A binder at this site on an ester cyclase from Sorangium faced a problem of mixed chemistry. Helices and neighbouring strands placed acidic and basic side chains close to leucine, valine and isoleucine, so a partner had to cover nonpolar surface while accommodating charges that are costly to take out of water.

Target sequence: MVNVVAVDPIAPASAAASAAEAEREVVLTFYRAFSERRPELIDEAVTQDWEDIPLPPGHGRGPESVKPILRAFFEAFPDVHIAVLDILQEPGRVAVRSLLTGTHRGTFMGVAPTGKEISVACHDFHALQNGRIARTWHLEDWFTALAQIGAWPPAR

Starting nanobody (VHH): QVQLVESGGGLVQAGGSLRLACIASGRTFRTLAMAWFRQAPGKEREFVAAISSKKGSTYYGESVKGRFTISRDNAKNTVYLQMNRLKPEDTAVYFCAAQYVPGLDISRPKRYPFWGQGTQVTVSS

In silico complex, binder last:
Amino acid sequence: MVNVVAVDPIAPASAAASAAEAEREVVLTFYRAFSERRPELIDEAVTQDWEDIPLPPGHGRGPESVKPILRAFFEAFPDVHIAVLDILQEPGRVAVRSLLTGTHRGTFMGVAPTGKEISVACHDFHALQNGRIARTWHLEDWFTALAQIGAWPPAR
Amino acid sequence: QVQLVESGGGLVQAGGSLRLACIASGRTFRTLAMAWFRQAPGKEREFVAAISSKKGSTYYGESVKGRFTISRDNAKNTVYLQMNRLKPEDTAVYFCAAQYVPGLDISRPKRYPFWGQGTQVTVSS
């Protein structure tokens, strides 16, 4: 936003901009965990009781529950990258539109490596508490990924 | 979505200087890593310089190190490229690029989702 000089002369607009920047940086650390393939960065981004919605079957809350999923994903796509395309936010809430890319080099959703590339739209809505992500509502277009690697529609 | 607009290109004699500017849209400039790339006719796009969002660390391609300086003005949503001691081989279209999450290699053009349309720099002998 271009700063509007007439509404609130100085302090609240500047403090709000700093708070928005801090929340944006915390949320971006979540995506760095994928692009740098460093699962430990999740510890810096989320709360200890972080709720990932939907929660993968057999997994609990918090950063330790997601790290095995990330490691398995990095084996399947060792060149994974997430490009953040849009960020919309208000205090305590950050929505992210991103594009996940990678080359299929390990087993993914039961499909043996194909060497094909994926490009998957991802939408995330984050709620923050105490400067970290406490809840994430997420969707990824995995049907497109399966089609890209030749696994959808299933063989007849 | 971030939009980038370059300016400041033109014709300059060898040994001269130019300053390019790139203005970014929106309220997220301070969190963007910014970069300059260039492309001469018939050649691949070449990394010129980058500046990180947090510490403002700067990175330069070998062919421009010591001659070019990248800087940013967060109040104006603007990144600059000061080009000194220009050579005919610096002739190219210069592109501004941006990304939120640079990963491990800030110099890879494929990792940048946001690009300007480019500005022509021509260095005559």

All structures and binding outcomes here came from computation, not from experiment. Residues are numbered sequentially along each chain, without an antibody numbering scheme.

In the starting model, the nanobody's CDR1 lay against a target helix: T28 packed on R24, R30 formed a salt bridge with E21, and T31 hydrogen-bonded to R24 and touched L28. In CDR3, Y100 covered the target's L28, V84 and I87, V101 met Y31 and R32, L104 met E36, R111 lay on H81, and P113 and F114 shared L85. Each variant was made from, and compared with, the best design so far, called the baseline.

## Variant 1: S57->T

The change S57->T in CDR2 left the ranking about the same. Neither serine nor threonine made steady contact with the target, so the added methyl group presumably had little to act on. The baseline kept its serine.

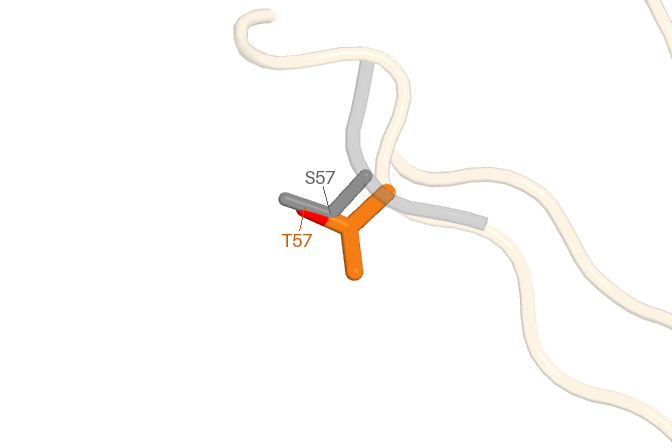
S57->T is shown with no target residue near enough to draw; in the close-ups, the old side chain is gray, the new one orange and target residues blue. Dashes in these pictures mark polar contacts in a single prediction; some don't hold up in repeat predictions, and the text doesn't count them.

## Variant 2: P113->M

P113->M in CDR3 was predicted to impair binding. Methionine kept proline's contact with the target's L85 and also reached A83. The wider reach did not pay, perhaps because a long, flexible side chain loses more freedom on binding than a compact one.

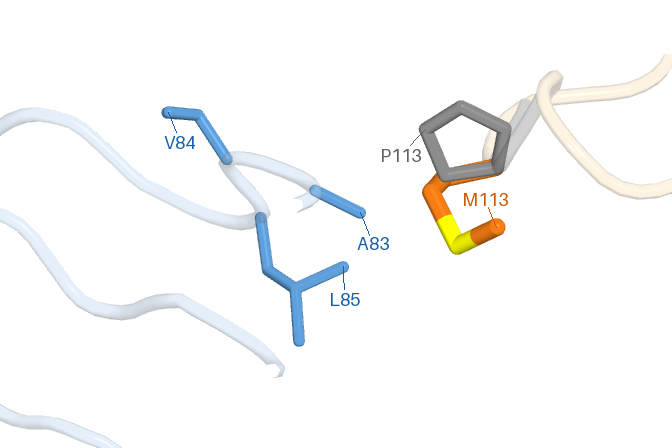
P113->M is shown beside the target's A83, V84 and L85.

## Variant 3: T28->D

With T28->D in CDR1, the design ranked worse. Threonine had packed against the target's R24, whereas aspartate formed a salt bridge with it. An exposed ion pair often barely repays the cost of stripping water from its charges, and this one may have been worth less than the packing it replaced.

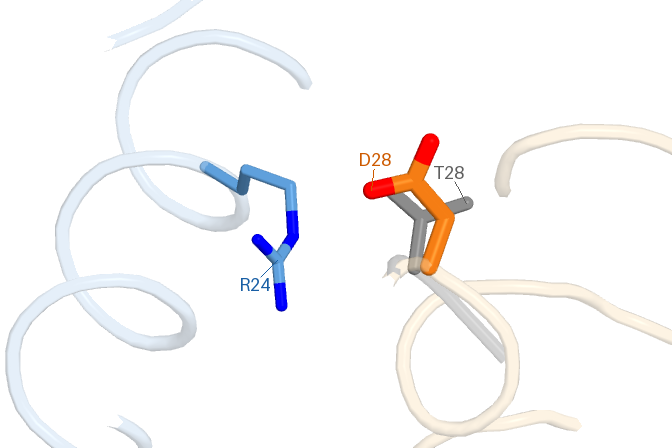
T28->D is shown with the target's R24.

## Variant 4: F114->V

The CDR3 change F114->V made binding far less likely, by the model. Phenylalanine had rested on the target's L85, and with valine no reliable bound arrangement emerged. A short, branched side chain probably could not replace the ring's broad surface, although without a dependable structure this remained an inference.

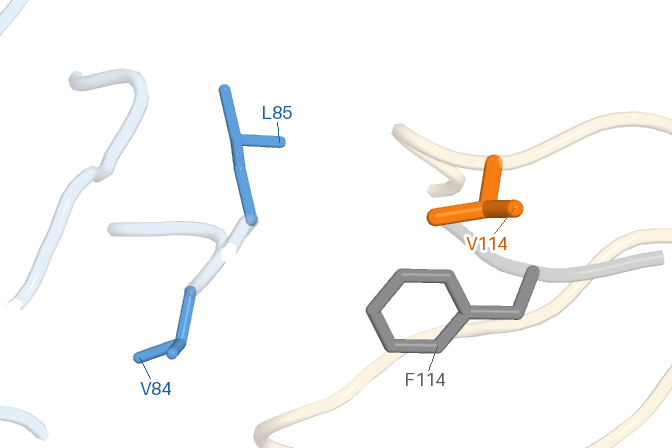
F114->V is shown near the target's V84 and L85.

## Variant 5: F114->H

At the same position, F114->H was expected to reduce affinity. Histidine still packed against the target's L85 and added a hydrogen bond to its backbone, while the binder's L104 lost contact with E36. A flat ring seemed to preserve the fit, but a smaller, more polar one was apparently a poorer partner for leucine.

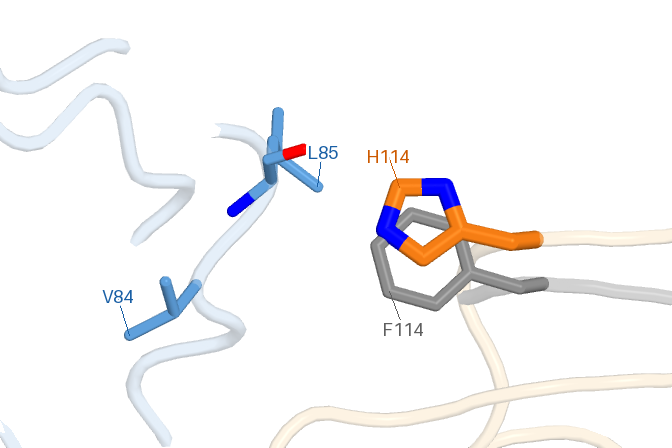
F114->H is shown alongside the target's V84 and L85.

## Variant 6: T31->Y

T31->Y in CDR1 ranked far worse. Threonine had hydrogen-bonded to the target's R24 and packed against R24 and L28; the tyrosine variant could not be placed on the target with confidence. Tyrosine also has a hydroxyl, but carries it at the end of a large ring that probably did not fit so close to the helix.

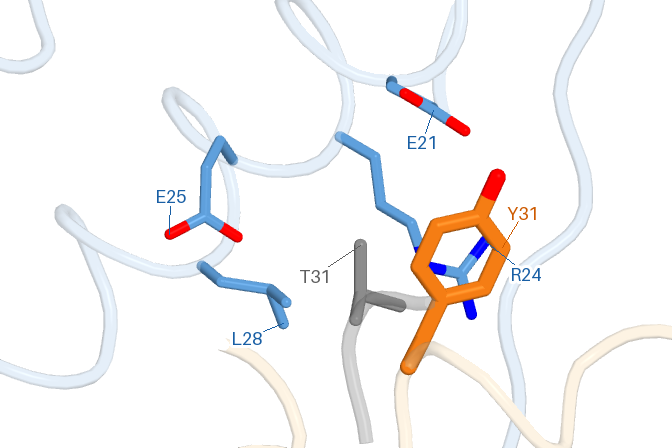
T31->Y is shown with the target's E21, R24, E25 and L28.

## Variant 7: S53->F

In CDR2, S53->F was expected to hurt binding. Serine had only grazed the target's E25, and phenylalanine packed against it. Setting a nonpolar ring beside a carboxylate may have displaced water without supplying a hydrogen bond in return.

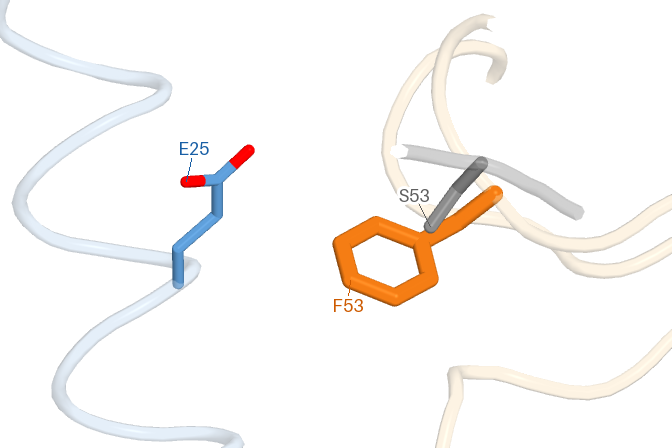
S53->F is shown next to the target's E25.

## Variant 8: T28->I

The model rated T28->I less likely to bind. Isoleucine packed on the target's R24 as threonine had. Elsewhere, the binder's R30 lost its packing on E21, while V101 reached V84, P113 reached A83 and R111 hydrogen-bonded to H81. These shifts did not clearly explain the decline, but together with the aspartate result they suggested that position 28 suited a small, neutral, polar residue.

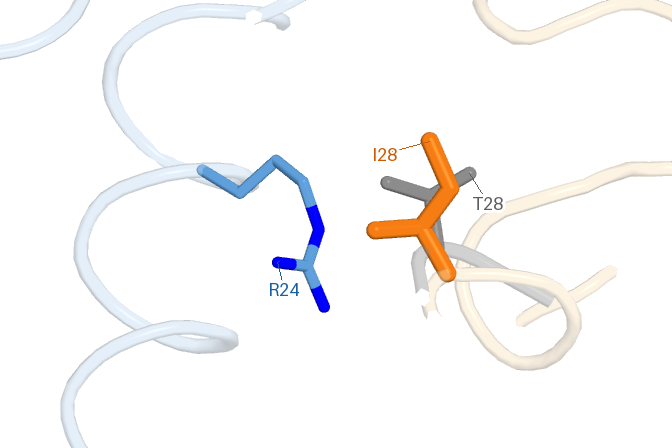
T28->I is shown with the target's R24.

## Variant 9: A33->F

A33->F in CDR1 was predicted to improve binding, and it became the baseline. Neither alanine nor phenylalanine touched the target steadily, but the binder's V101 gained contact with the target's L28. The ring may have acted within the nanobody, supporting the binding loops in a useful shape; the contacts alone did not establish a cause.

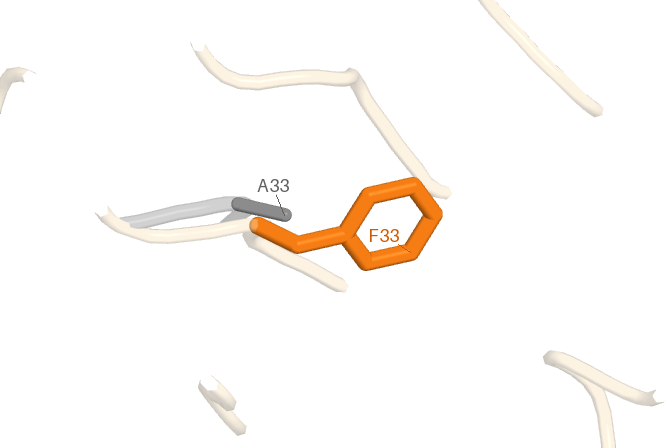
A33->F is shown with no target residue close enough to draw.

## Variant 10: Y100->L

On the new baseline, Y100->L in CDR3 was predicted to impair binding severely. Tyrosine had spanned the target's helical L28 and its strand residues V84 and I87, whereas leucine yielded no trustworthy complex. Hydrophobicity alone was evidently insufficient, and the patch probably required the reach and flat face of the ring.

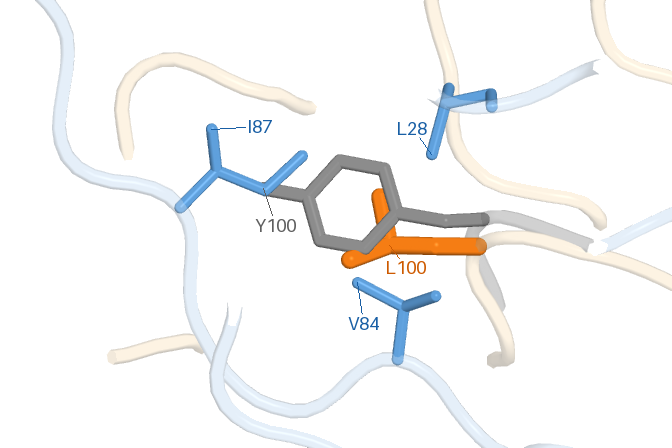
Y100->L is shown with the target's L28, V84 and I87.

## Variant 11: P102->I

The CDR3 variant P102->I ranked worse. Like proline, isoleucine only brushed the target's S35, E36 and H81, so its contacts did not account for the difference. Proline restricts backbone rotation, and its contribution may have been to hold the loop in shape.

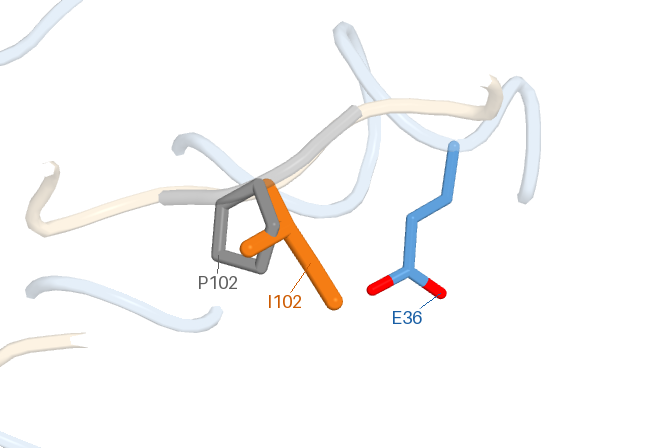
P102->I is shown near the target's E36.

## Variant 12: P102->L

A large loss of affinity was expected from P102->L. Leucine made only glancing contact with the target's R32 and E36. The binder's R30 lost its packing on E21, V101 moved from L28 to V84, P113 reached A83, and K110 formed a salt bridge with E117. Such scattered rearrangement was consistent with proline having set the path of CDR3.

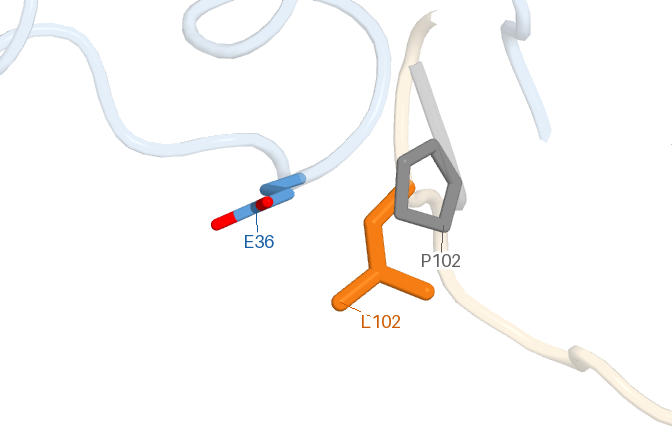
P102->L is shown beside the target's E36.

## Variant 13: F114->L

With F114->L, the design ranked far below the baseline. Leucine scarcely reached the target's L85, on which phenylalanine had packed. The binder's V101 also lost L28 and L104 lost E36, although P113 gained A83. Both aliphatic replacements at position 114 had brought larger setbacks than histidine, suggesting that ring shape mattered as well as nonpolar character.

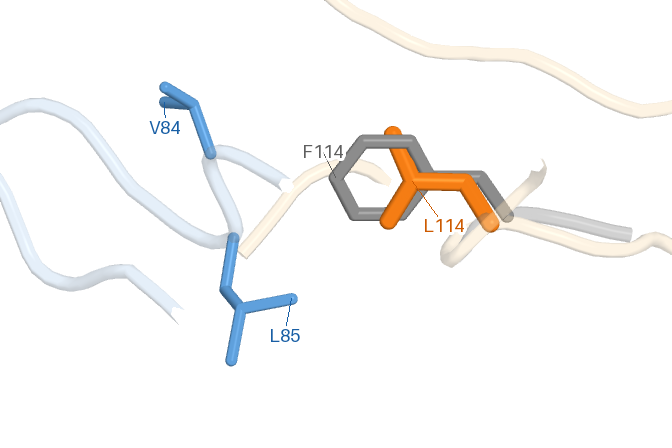
F114->L is shown with the target's V84 and L85.

## Variant 14: Y100->I

Y100->I was much less likely to bind, by the model. Isoleucine retained the target's L28 and V84 but missed I87. In CDR1, T28 lost R24, and R30 lost both its packing and its salt bridge with E21. New contacts from V101 to V84, K110 to E117 and R111 to the D79 backbone did not compensate. Tyrosine thus appeared to help seat the whole nanobody.

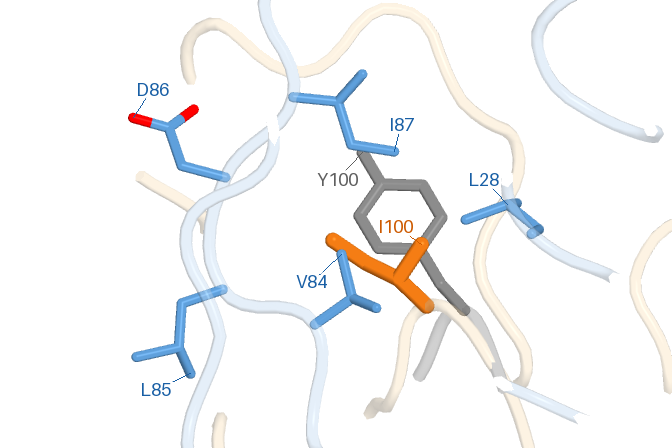
Y100->I is shown among the target's L28, V84, L85, D86 and I87.

## Variant 15: P113->V

P113->V was expected to make little difference to binding, and proline was retained. Valine packed on the target's L85 as proline had, although the binder's F114 lost its own contact there. Position 113 seemed to accept a compact nonpolar residue more readily than methionine. The result also hinted that F114 contributed something beyond touching L85.

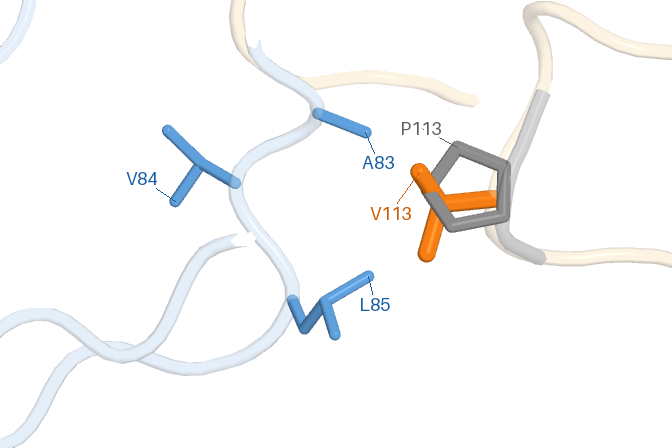
P113->V is shown beside the target's A83, V84 and L85.

## Variant 16: T31->S

The small change T31->S was expected to enhance affinity, and it joined F33 in the baseline. Serine kept threonine's hydrogen bond and packing with the target's R24 and added a hydrogen bond to E25. Removing the methyl group probably freed the hydroxyl to engage both charged residues. The binder's V101 lost its contact with L28, which therefore seemed dispensable.

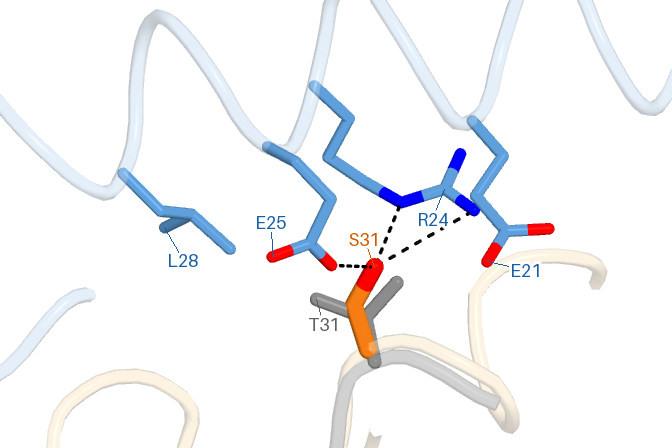
T31->S is shown with the target's E21, R24, E25 and L28.

## Variant 17: S31->G

S31->G ranked far worse than the updated baseline. Glycine made no steady target contact, giving up the hydrogen bonds to R24 and E25 and the packing on R24, although the binder's V101 regained L28. Taken with the tyrosine and threonine results, this suggested that position 31 needed a hydroxyl on a short side chain, and that smallness alone was not enough.

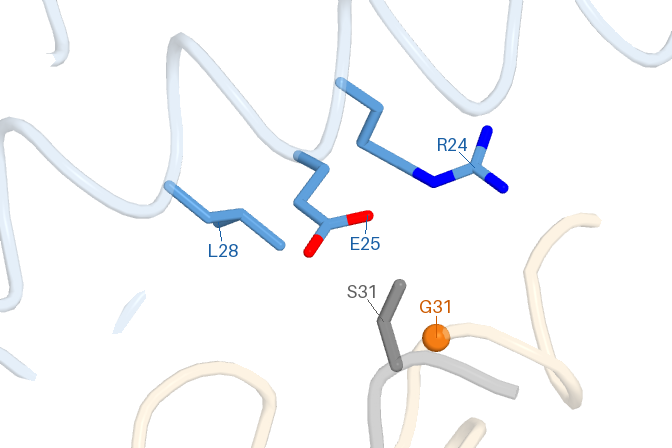
S31->G is shown near the target's R24, E25 and L28.

## Variant 18: G103->I

In CDR3, G103->I was predicted to weaken binding greatly. Glycine had lain at the fringe of the target's S35 and H81. Isoleucine packed against H81, but the binder's adjacent L104 lost E36. A branched side chain may have crowded the loop or excluded a backbone conformation available to glycine.

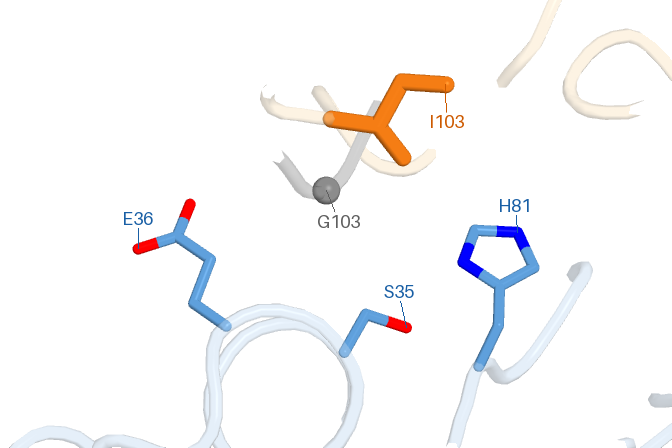
G103->I is shown with the target's S35, E36 and H81.

## The resulting design and the site's preferences

The best design combined T31->S/A33->F. It ranked far better than the starting nanobody, and its interface was predicted with confidence.

Final sequence: QVQLVESGGGLVQAGGSLRLACIASGRTFRSLFMAWFRQAPGKEREFVAAISSKKGSTYYGESVKGRFTISRDNAKNTVYLQMNRLKPEDTAVYFCAAQYVPGLDISRPKRYPFWGQGTQVTVSS

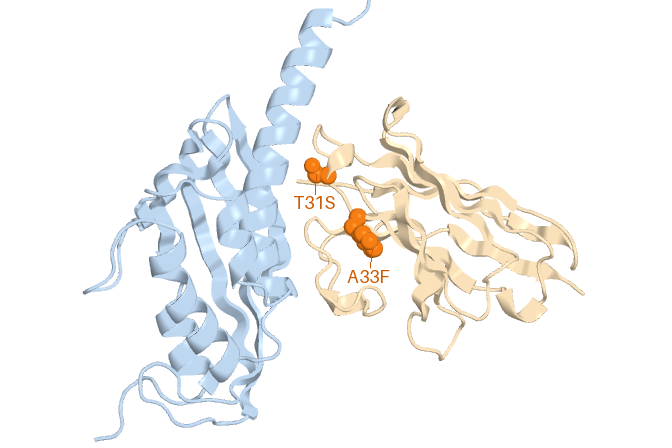
The whole final complex is shown with the target in pale blue, the binder in pale orange and the side chains changed from the start as orange spheres.

The predictions favored aromatic rings over the target's nonpolar residues, with the binder's Y100 spanning L28, V84 and I87, and F114 on L85 beside a compact proline or valine at 113. On the charged helix, they favored small hydroxyl-bearing residues: S31 hydrogen-bonded to R24 and E25, and T28 packed on R24. The binder's R30, V101, L104 and R111 completed the interface but were never varied, so their best chemistry remained open.

The predictions also favored F33, P102 and G103, which had little or no target contact and may have shaped the loops. They disfavored aliphatic replacements for Y100 or F114, a bulky or absent side chain at 31, aspartate or isoleucine at 28, methionine at 113, and large hydrophobic residues at 53, 102 or 103. At this site, an added contact was by itself a poor guide to predicted binding.